Reshaping a minibinder against an NYN domain-containing protein

We started with a helical minibinder of 64 residues, which lay with its third helix along the target, an NYN domain-containing protein from Rhodobacterales. All the structures and outcomes here were predicted by computer, and none was checked by experiment.

The target sequence: MRRSKAPENWAVVDGSNILHWREGIPDIATVREVVDALTASGLTPGVVFDANVGYKISDRYMNYKALASLLGLPVDRVMVAPKGTPADPLILQVARDLGATIVTNDRFRDWVDDYPNVLQAKELVQGGYRNGTLWLAL

The starting binder: QDEDDMTVDEIRERMKPYGPVADTFDVHADMAAAAPDGSRDNREMISFLRAYYLFLTAALGRPQ

Co-folded model of the target and the binder:
């Protein structure tokens, strides 16, 4: 009866893009800081990574449970694309289906014709670091 | 929990009420079935499929 009601304010986080926001150095703590800032703003972050994230922050594959632990998120907030699967179309598909904002600095230029409603009707939230301080264009 | 014990086929059945979102899952489930059972690639694909289902249930509510 009172099974889950989906949160209405999802933000789909392009984890593999954000991983490099601090000076191009892959750092999971950068993704954690973004997740925390989104949560503080009243959004519900769901994070998508490509299969390479574990190799970039450690020396092996990491699944969604391990990454959720590092991010301080429930396991139903993190997804890792399988090996050989690009994360970009997965992010766009999820954002379309949820009507969600996407947090990334990627413009998705190669996908504009495939996902016009997502990229026209939803704004990409950009961000970065300015003098060591995270900013998000919320 | 129960999702950790589900087979890909069980998840596929539960995904059907989501409509077009289930099409994305079905494509990746077919790719998982092409890998030998128990292989590293098979296990990583199944891990992805479980995470995808969990993500959708959190975002859209459990299917009816």
């Amino acid at each position: 009866m009172r099974r889950s009601k989906a949160p209405e304010n999802w933000a789909v986080v392009d984890g593999s893009n954000i991983l490099h926001w601090r000076e191009g150095i892959p750092d999971i703590a950068t993704v954690r800081e973004v997740v925390d800032a989104l949560t503080a703003s009243g959004l519900t972050p769901g994070v998508v990574f490509d299969a390479n994230v574990g190799y970039k922050i450690s020396d092996r594959y990491m699944n969604y449970k391990a990454l959720a632990s590092l991010l301080g998120l429930p396991v139903d907030r993190v997804m890792v694309a399988p090996k050989g699967t690009p994360a970009d179309p997965l992010i766009l598909q999820v954002a379309r289906d949820l009507g969600a904002t996407i947090v990334t600095n990627d413009r998705f230029r190669d996908w504009v014709d495939d996902y016009p409603n997502v990229l026209q009707a939803k704004e990409l939230v950009q961000g970065g670091y300015r003098n060591g301080t995270l900013w998000l264009a919320l | 929990q129960d999702e950790d014990d589900m087979t890909v086929d069980e998840i596929r059945e539960r995904m059907k009420p989501y409509g077009p979102v289930a099409d994305t899952f079905d494509v990746h489930a077919d790719m998982a079935a092409a890998a030998p059972d128990g292989s590293r690639d098979n296990r990583e694909m199944i891990s992805f499929l479980r995470a995808y289902y969990l993500f959708l249930t959190a975002a859209l509510g459990r299917p009816q």

From the middle of that helix, the binder's Phe48, Ala51, Tyr52 and Phe55 gathered around the target's Met79. At one end, binder Asp41 formed a salt bridge with target Lys83; at the other, binder Ala58 and Ala59 met target Trp10. The second helix brought Val21 and Thr24 to the target helix bearing Gln93 and Asp97, and in the binder's opening loop, Asp4 paired with target Lys65.

1. The first step was Ala51Ile, which was expected to decrease binding relative to the starting design. In the third helix, the alanine had rested against the target's Tyr64 and Met79. With isoleucine, the binder could not be placed reliably, so there were no new contacts to inspect. Presumably a space that suited a methyl group could not take a bulky, branched side chain. The alanine stayed.

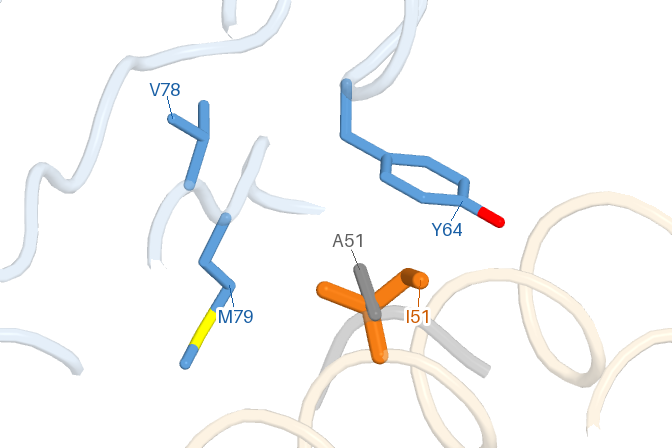
Ala51Ile is shown with the old side chain in gray, the new one in orange, and target residues Tyr64, Val78 and Met79 in blue. Each close-up shows one of several predicted models, with close polar atoms joined by dashes; the text counts only contacts that most of the models share.

2. When the binder took on Ala58Asn, its engagement with the target was predicted to be impaired. Two turns farther along the helix, Ala58 had nestled against target Trp10 and Asp76. This variant also gave no trustworthy bound arrangement, so we can only infer that a larger, polar amide was hard to accommodate beside the tryptophan ring. The mutation was dropped.

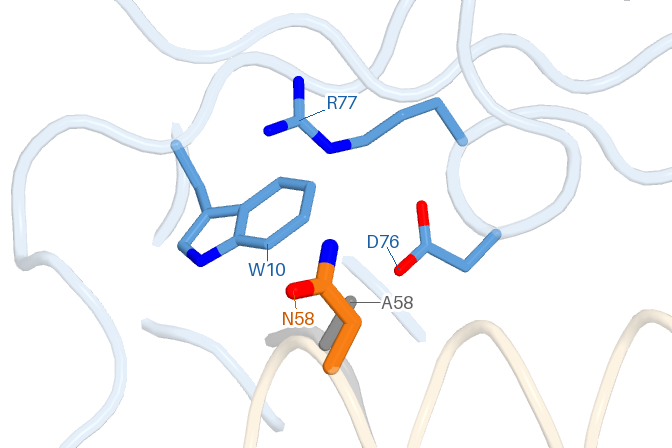
Ala58Asn is shown beside the target's Trp10, Asp76 and Arg77.

3. For Asp4Asn, the forecast was little or no change in affinity. The loop aspartate's salt bridge to target Lys65 gave way to simple contact with that lysine and a hydrogen bond to target Tyr64. Elsewhere, binder Thr24 gained a hydrogen bond to target Arg96 and binder Tyr52 reached target Val94, while binder Phe48 left target Ala81. These exchanges may have cancelled out, and the starting design remained the best design so far.

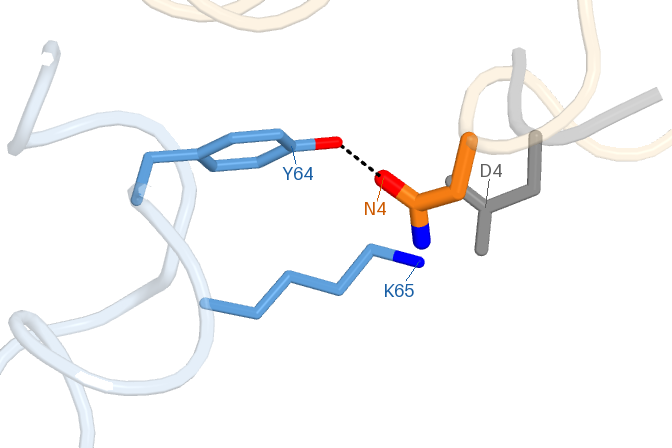
Asp4Asn is shown with the target's Tyr64 and Lys65.

4. The Thr57Gln variant was modelled as binding about as well as the best design so far. Although position 57 belonged to the third helix, neither threonine nor glutamine kept up any contact with the target. One polar side chain probably served as well as the other away from the binding face, and threonine was retained.

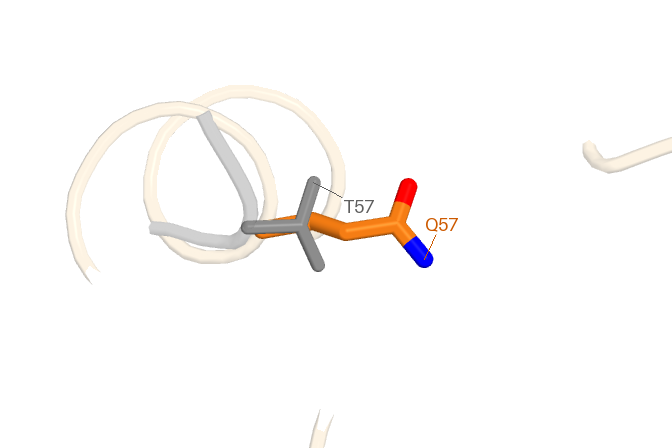
Thr57Gln is shown with no target residue near enough to draw.

5. Under Val21Ala, predicted affinity for the target went up. The valine, in the second helix, had pressed against target Asp97, whereas alanine only grazed it. Binder Phe55 also gained contact with target Leu98, and binder Phe48 lost target Ala81. A greasy, branched group is a poor neighbour for a carboxylate, and alanine favors a helix more than valine does, so either effect might have helped. The mutation was carried forward.

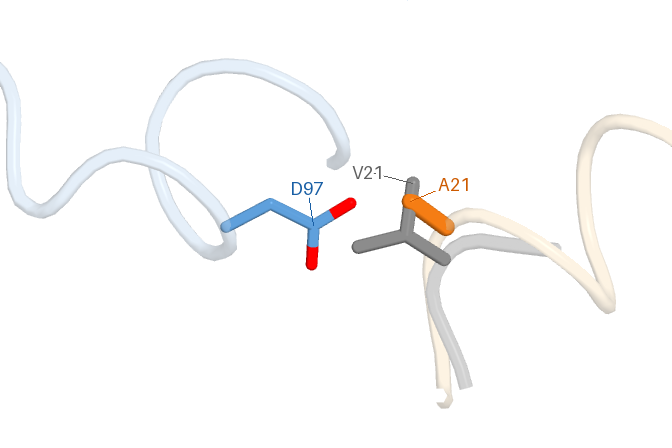
Val21Ala is shown next to the target's Asp97.

6. Once Pro20Ser was added, binding was expected to increase over the best design so far. Proline had only brushed the target's Arg96 and Asp97, but serine made a hydrogen bond to Asp97. The likely benefit was a donor for that carboxylate, something proline cannot supply, perhaps with a less constrained second helix. Binder Phe48 regained target Ala81, binder Phe55 let go of target Leu98, and the serine was kept.

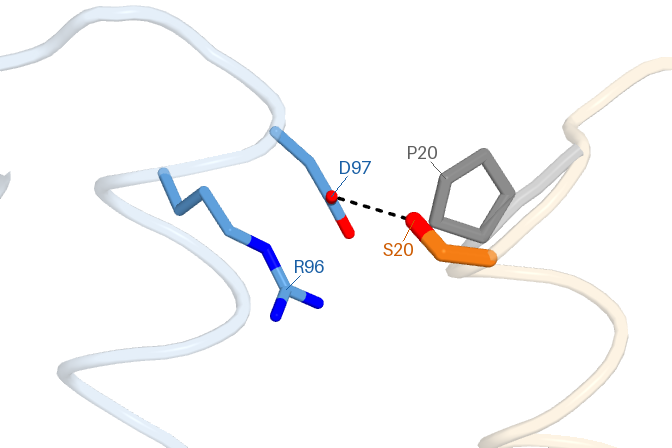
Pro20Ser is shown with the target's Arg96 and Asp97.

7. When this updated binder took on Asp4Asn, its engagement was predicted to be preserved. The salt bridge to target Lys65 disappeared again, and this time asparagine merely skimmed target Tyr64 and Lys65. With nothing obvious replacing it, the bridge seemed to contribute little, as is common for charge pairs exposed to water. Asp4 stayed in place.

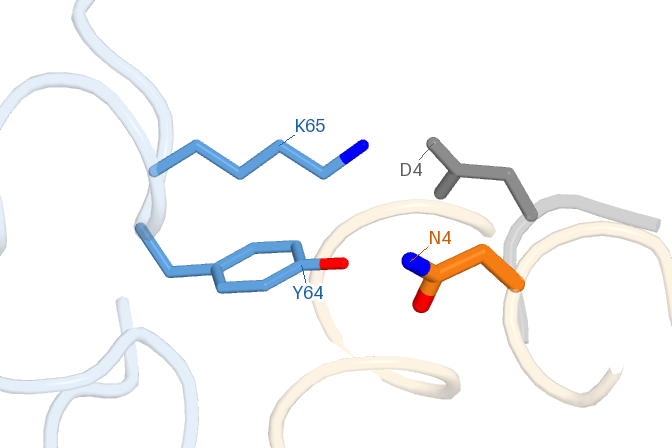
Asp4Asn is shown near the target's Tyr64 and Lys65.

8. For Ala35Met, the prediction pointed to a gain in affinity. This loop position had no lasting contact with the target as either alanine or methionine. A hydrogen bond appeared elsewhere, between binder Tyr52 and target Gln93, so the effect may have been indirect, but the contacts did not show how it arose. Methionine joined the best design so far.

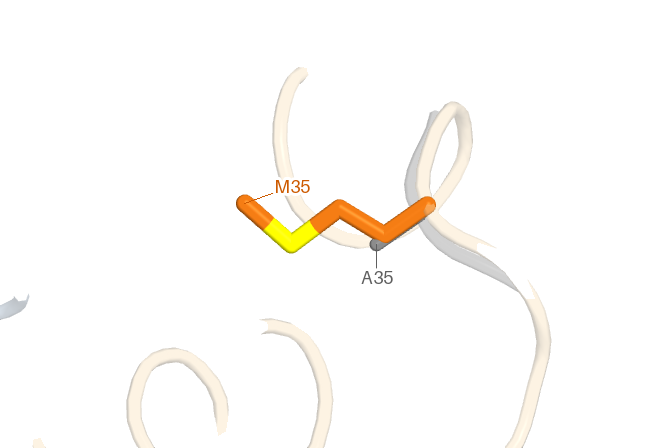
Ala35Met is shown without target residues, none being close enough to draw.

9. The Glu44His variant was computed to be much the same in binding as the best design so far. Early in the third helix, glutamate had leaned on target Tyr61, and histidine did likewise. Both the methylene groups of glutamate and the ring of histidine can lie against an aromatic face, which suggested that the negative charge was dispensable. Glutamate was retained.

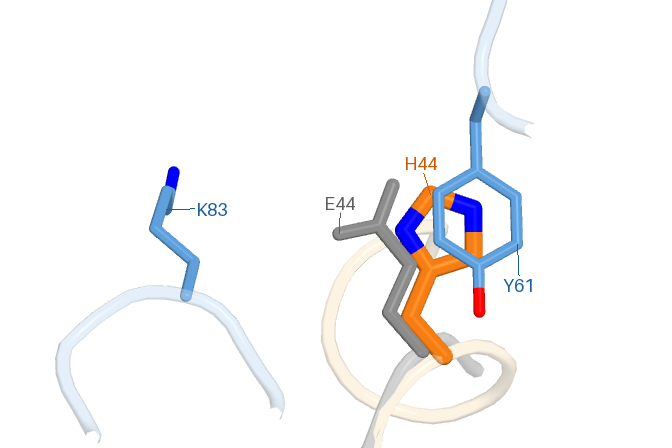
Glu44His is shown with the target's Tyr61 and Lys83.

10. Under Arg62Pro, modelled affinity rose. Position 62 lay in the loop after the third helix, where neither residue held on to the target, so the contacts offered no explanation. Proline restricts the backbone and might have steadied the tail, or removing a positive charge might have mattered. The mutation was carried forward.

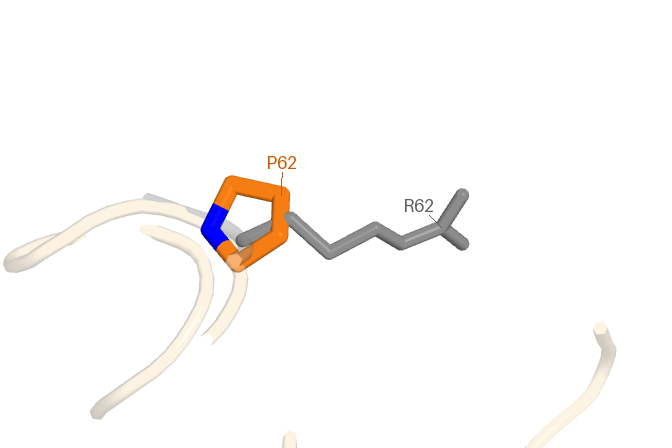
Arg62Pro is shown with no target residue within drawing distance.

11. Once Glu44Asp was introduced, binding was expected to fall below that of the best design so far. Aspartate still touched target Tyr61, as glutamate had, so no lost contact accounted for the result. Histidine had been tolerated here while a residue of unchanged charge was not, which hinted at aspartate's shorter reach or its poorer fit in a helix. Glu44 stayed.

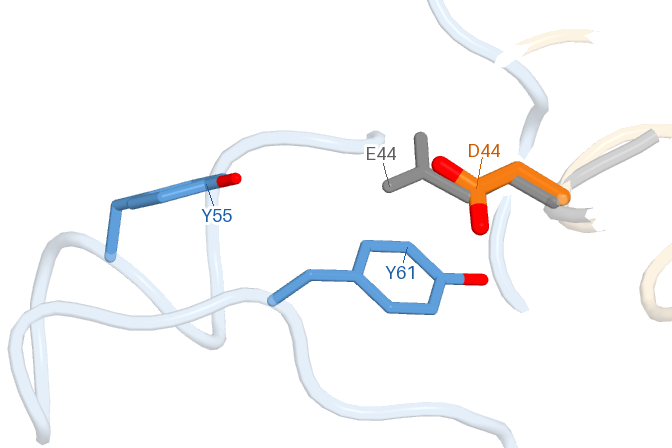
Glu44Asp is shown beside the target's Tyr55 and Tyr61.

12. With Ala59Leu, the binder's engagement with the target was predicted to suffer. Near the end of the third helix, leucine met the same target residues as alanine, Trp10 and Leu98. However, binder Phe55 lost target Trp10 and met target Val48 instead, suggesting that the extra bulk had disturbed its seating. A new hydrogen bond from binder Ser20 to target Arg96 apparently did not compensate, and alanine was kept.

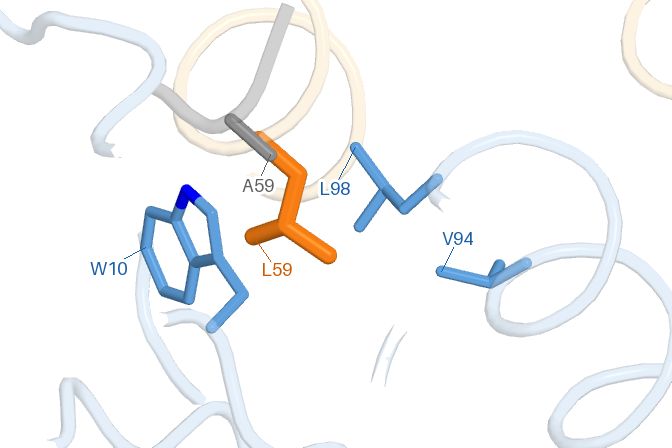
Ala59Leu is shown with the target's Trp10, Val94 and Leu98.

13. For Glu3Val, the forecast was a gain in affinity. In the opening loop, glutamate had made a hydrogen bond to target Tyr64 and a salt bridge to target Lys65, while valine scarcely reached Tyr64. Hydrogen bonds from binder His28 to target Thr85 and from binder Tyr52 to target Gln93 also went, but the backbone of binder Ala21 gained one to target Asp97. These contacts did not readily explain the gain, though the binder may have settled more favorably against Asp97. Valine was carried forward.

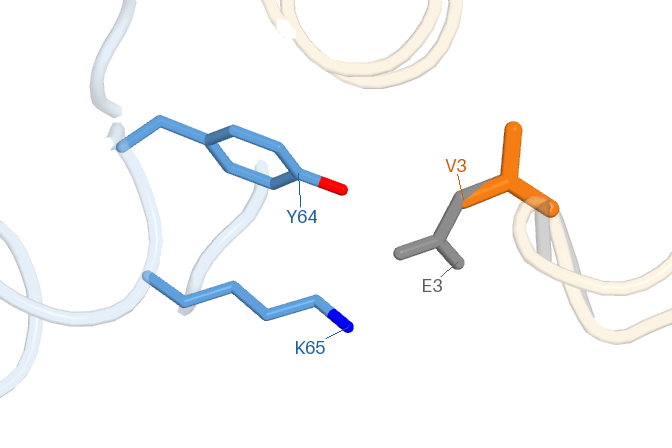
Glu3Val is shown near the target's Tyr64 and Lys65.

14. The Phe55Lys variant was predicted to be a far weaker binder than the best design so far. From the third helix, phenylalanine had filled a pocket lined by the target's Trp10, Gly46, Arg77, Val78, Met79 and Val94. Lysine kept only Met79 and Val94. Binder Ala21 also lost its bond to target Asp97, and binder Tyr52 came away from target Leu90. A flexible, charged chain probably filled this largely nonpolar pocket poorly and was costly to bury. Phenylalanine remained.

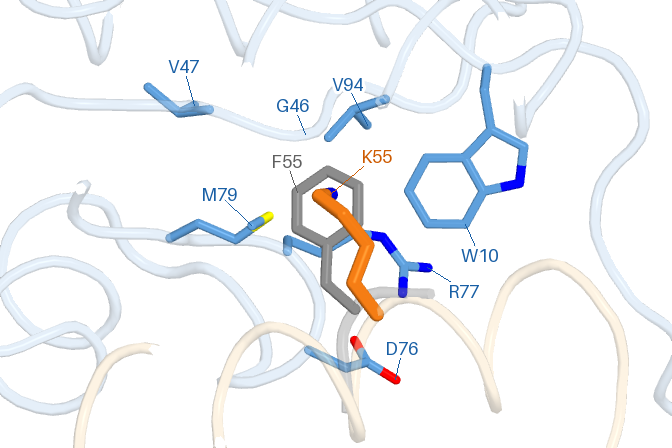
Phe55Lys is shown among target residues including Trp10, Gly46, Arg77, Met79 and Val94.

15. Under Phe55Tyr, computed affinity held steady. The ring occupied the same pocket, giving up target Val94 for Val47 and Val48, and tyrosine added hydrogen bonds to target Trp10 and the backbone of target Gly46. Those bonds may only have repaid the cost of taking a hydroxyl out of water. Elsewhere, binder His28 regained its bond to target Thr85 as binder Ala21 lost its bond to target Asp97. The mutation was not adopted.

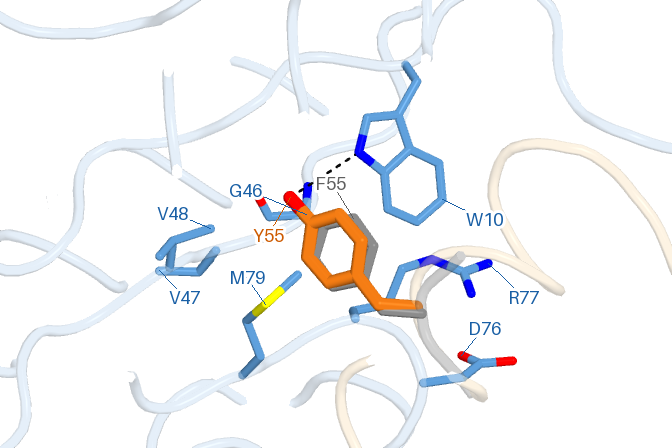
Phe55Tyr is shown among target residues including Trp10, Gly46, Val47, Val48 and Met79.

16. Once Phe48Gln was made, binding was expected to drop sharply relative to the best design so far. This ring on the third helix had spanned the target's Ala81, Pro82 and Leu90. Glutamine lay along target Val80, Ala81 and Pro82 but no longer reached Leu90, and binder Phe55 lost target Val78. A polar amide presumably could not replace a broad hydrophobic surface between the target's loop and helix. Phe48 was retained.

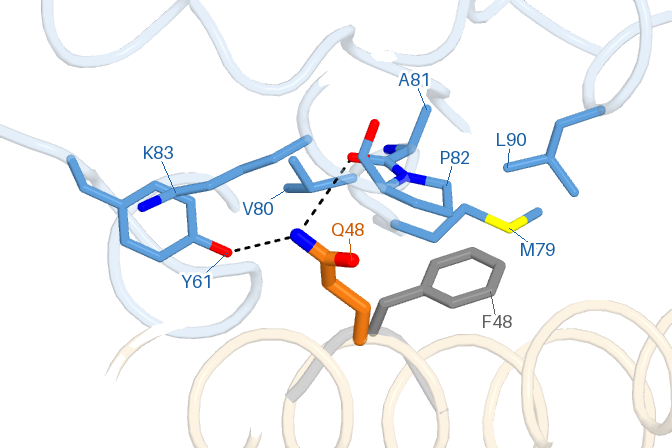
Phe48Gln is shown with target residues including Val80, Ala81, Pro82 and Leu90.

The best design overall was the one reached in step 13, carrying Glu3Val, Pro20Ser, Val21Ala, Ala35Met and Arg62Pro. It was predicted to bind far better than the start, and its interface was modelled with confidence.

The final binder: QDVDDMTVDEIRERMKPYGSAADTFDVHADMAAAMPDGSRDNREMISFLRAYYLFLTAALGPPQ

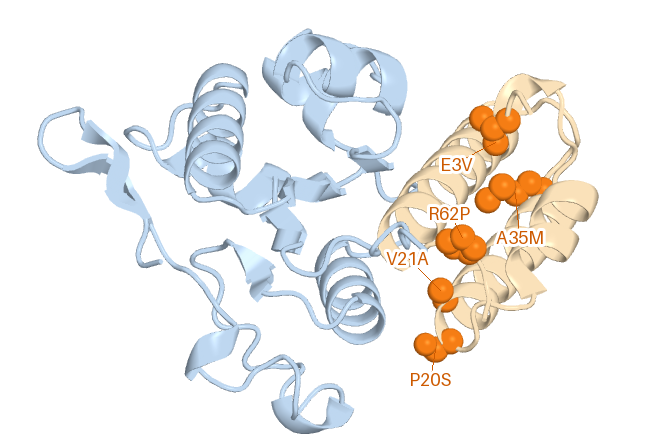
The whole final complex is shown with the target in pale blue, the binder in pale orange, and the side chains that differ from the start as orange spheres.

So what did this target want from a binder? Above all, the predictions favored aromatic rings on the binder's third helix: phenylalanine at 48, against target Pro82 and Leu90, and phenylalanine or tyrosine at 55, between target Trp10 and Met79. Around those rings they favored small side chains, with alanine at binder positions 51, 58 and 59. Binder position 44 accepted glutamate or histidine against target Tyr61. Opposite target Asp97, the preference was for a hydrogen-bonding serine at 20 and a compact alanine at 21.

In the binder's loops, the predictions favored Val3, Met35 and Pro62 for reasons the contacts left unclear, and placed little value on salt bridges to target Lys65. They argued against aspartate at 44, against added bulk at 51, 58 or 59, and most strongly against trading the rings at 48 and 55 for flexible polar or charged chains.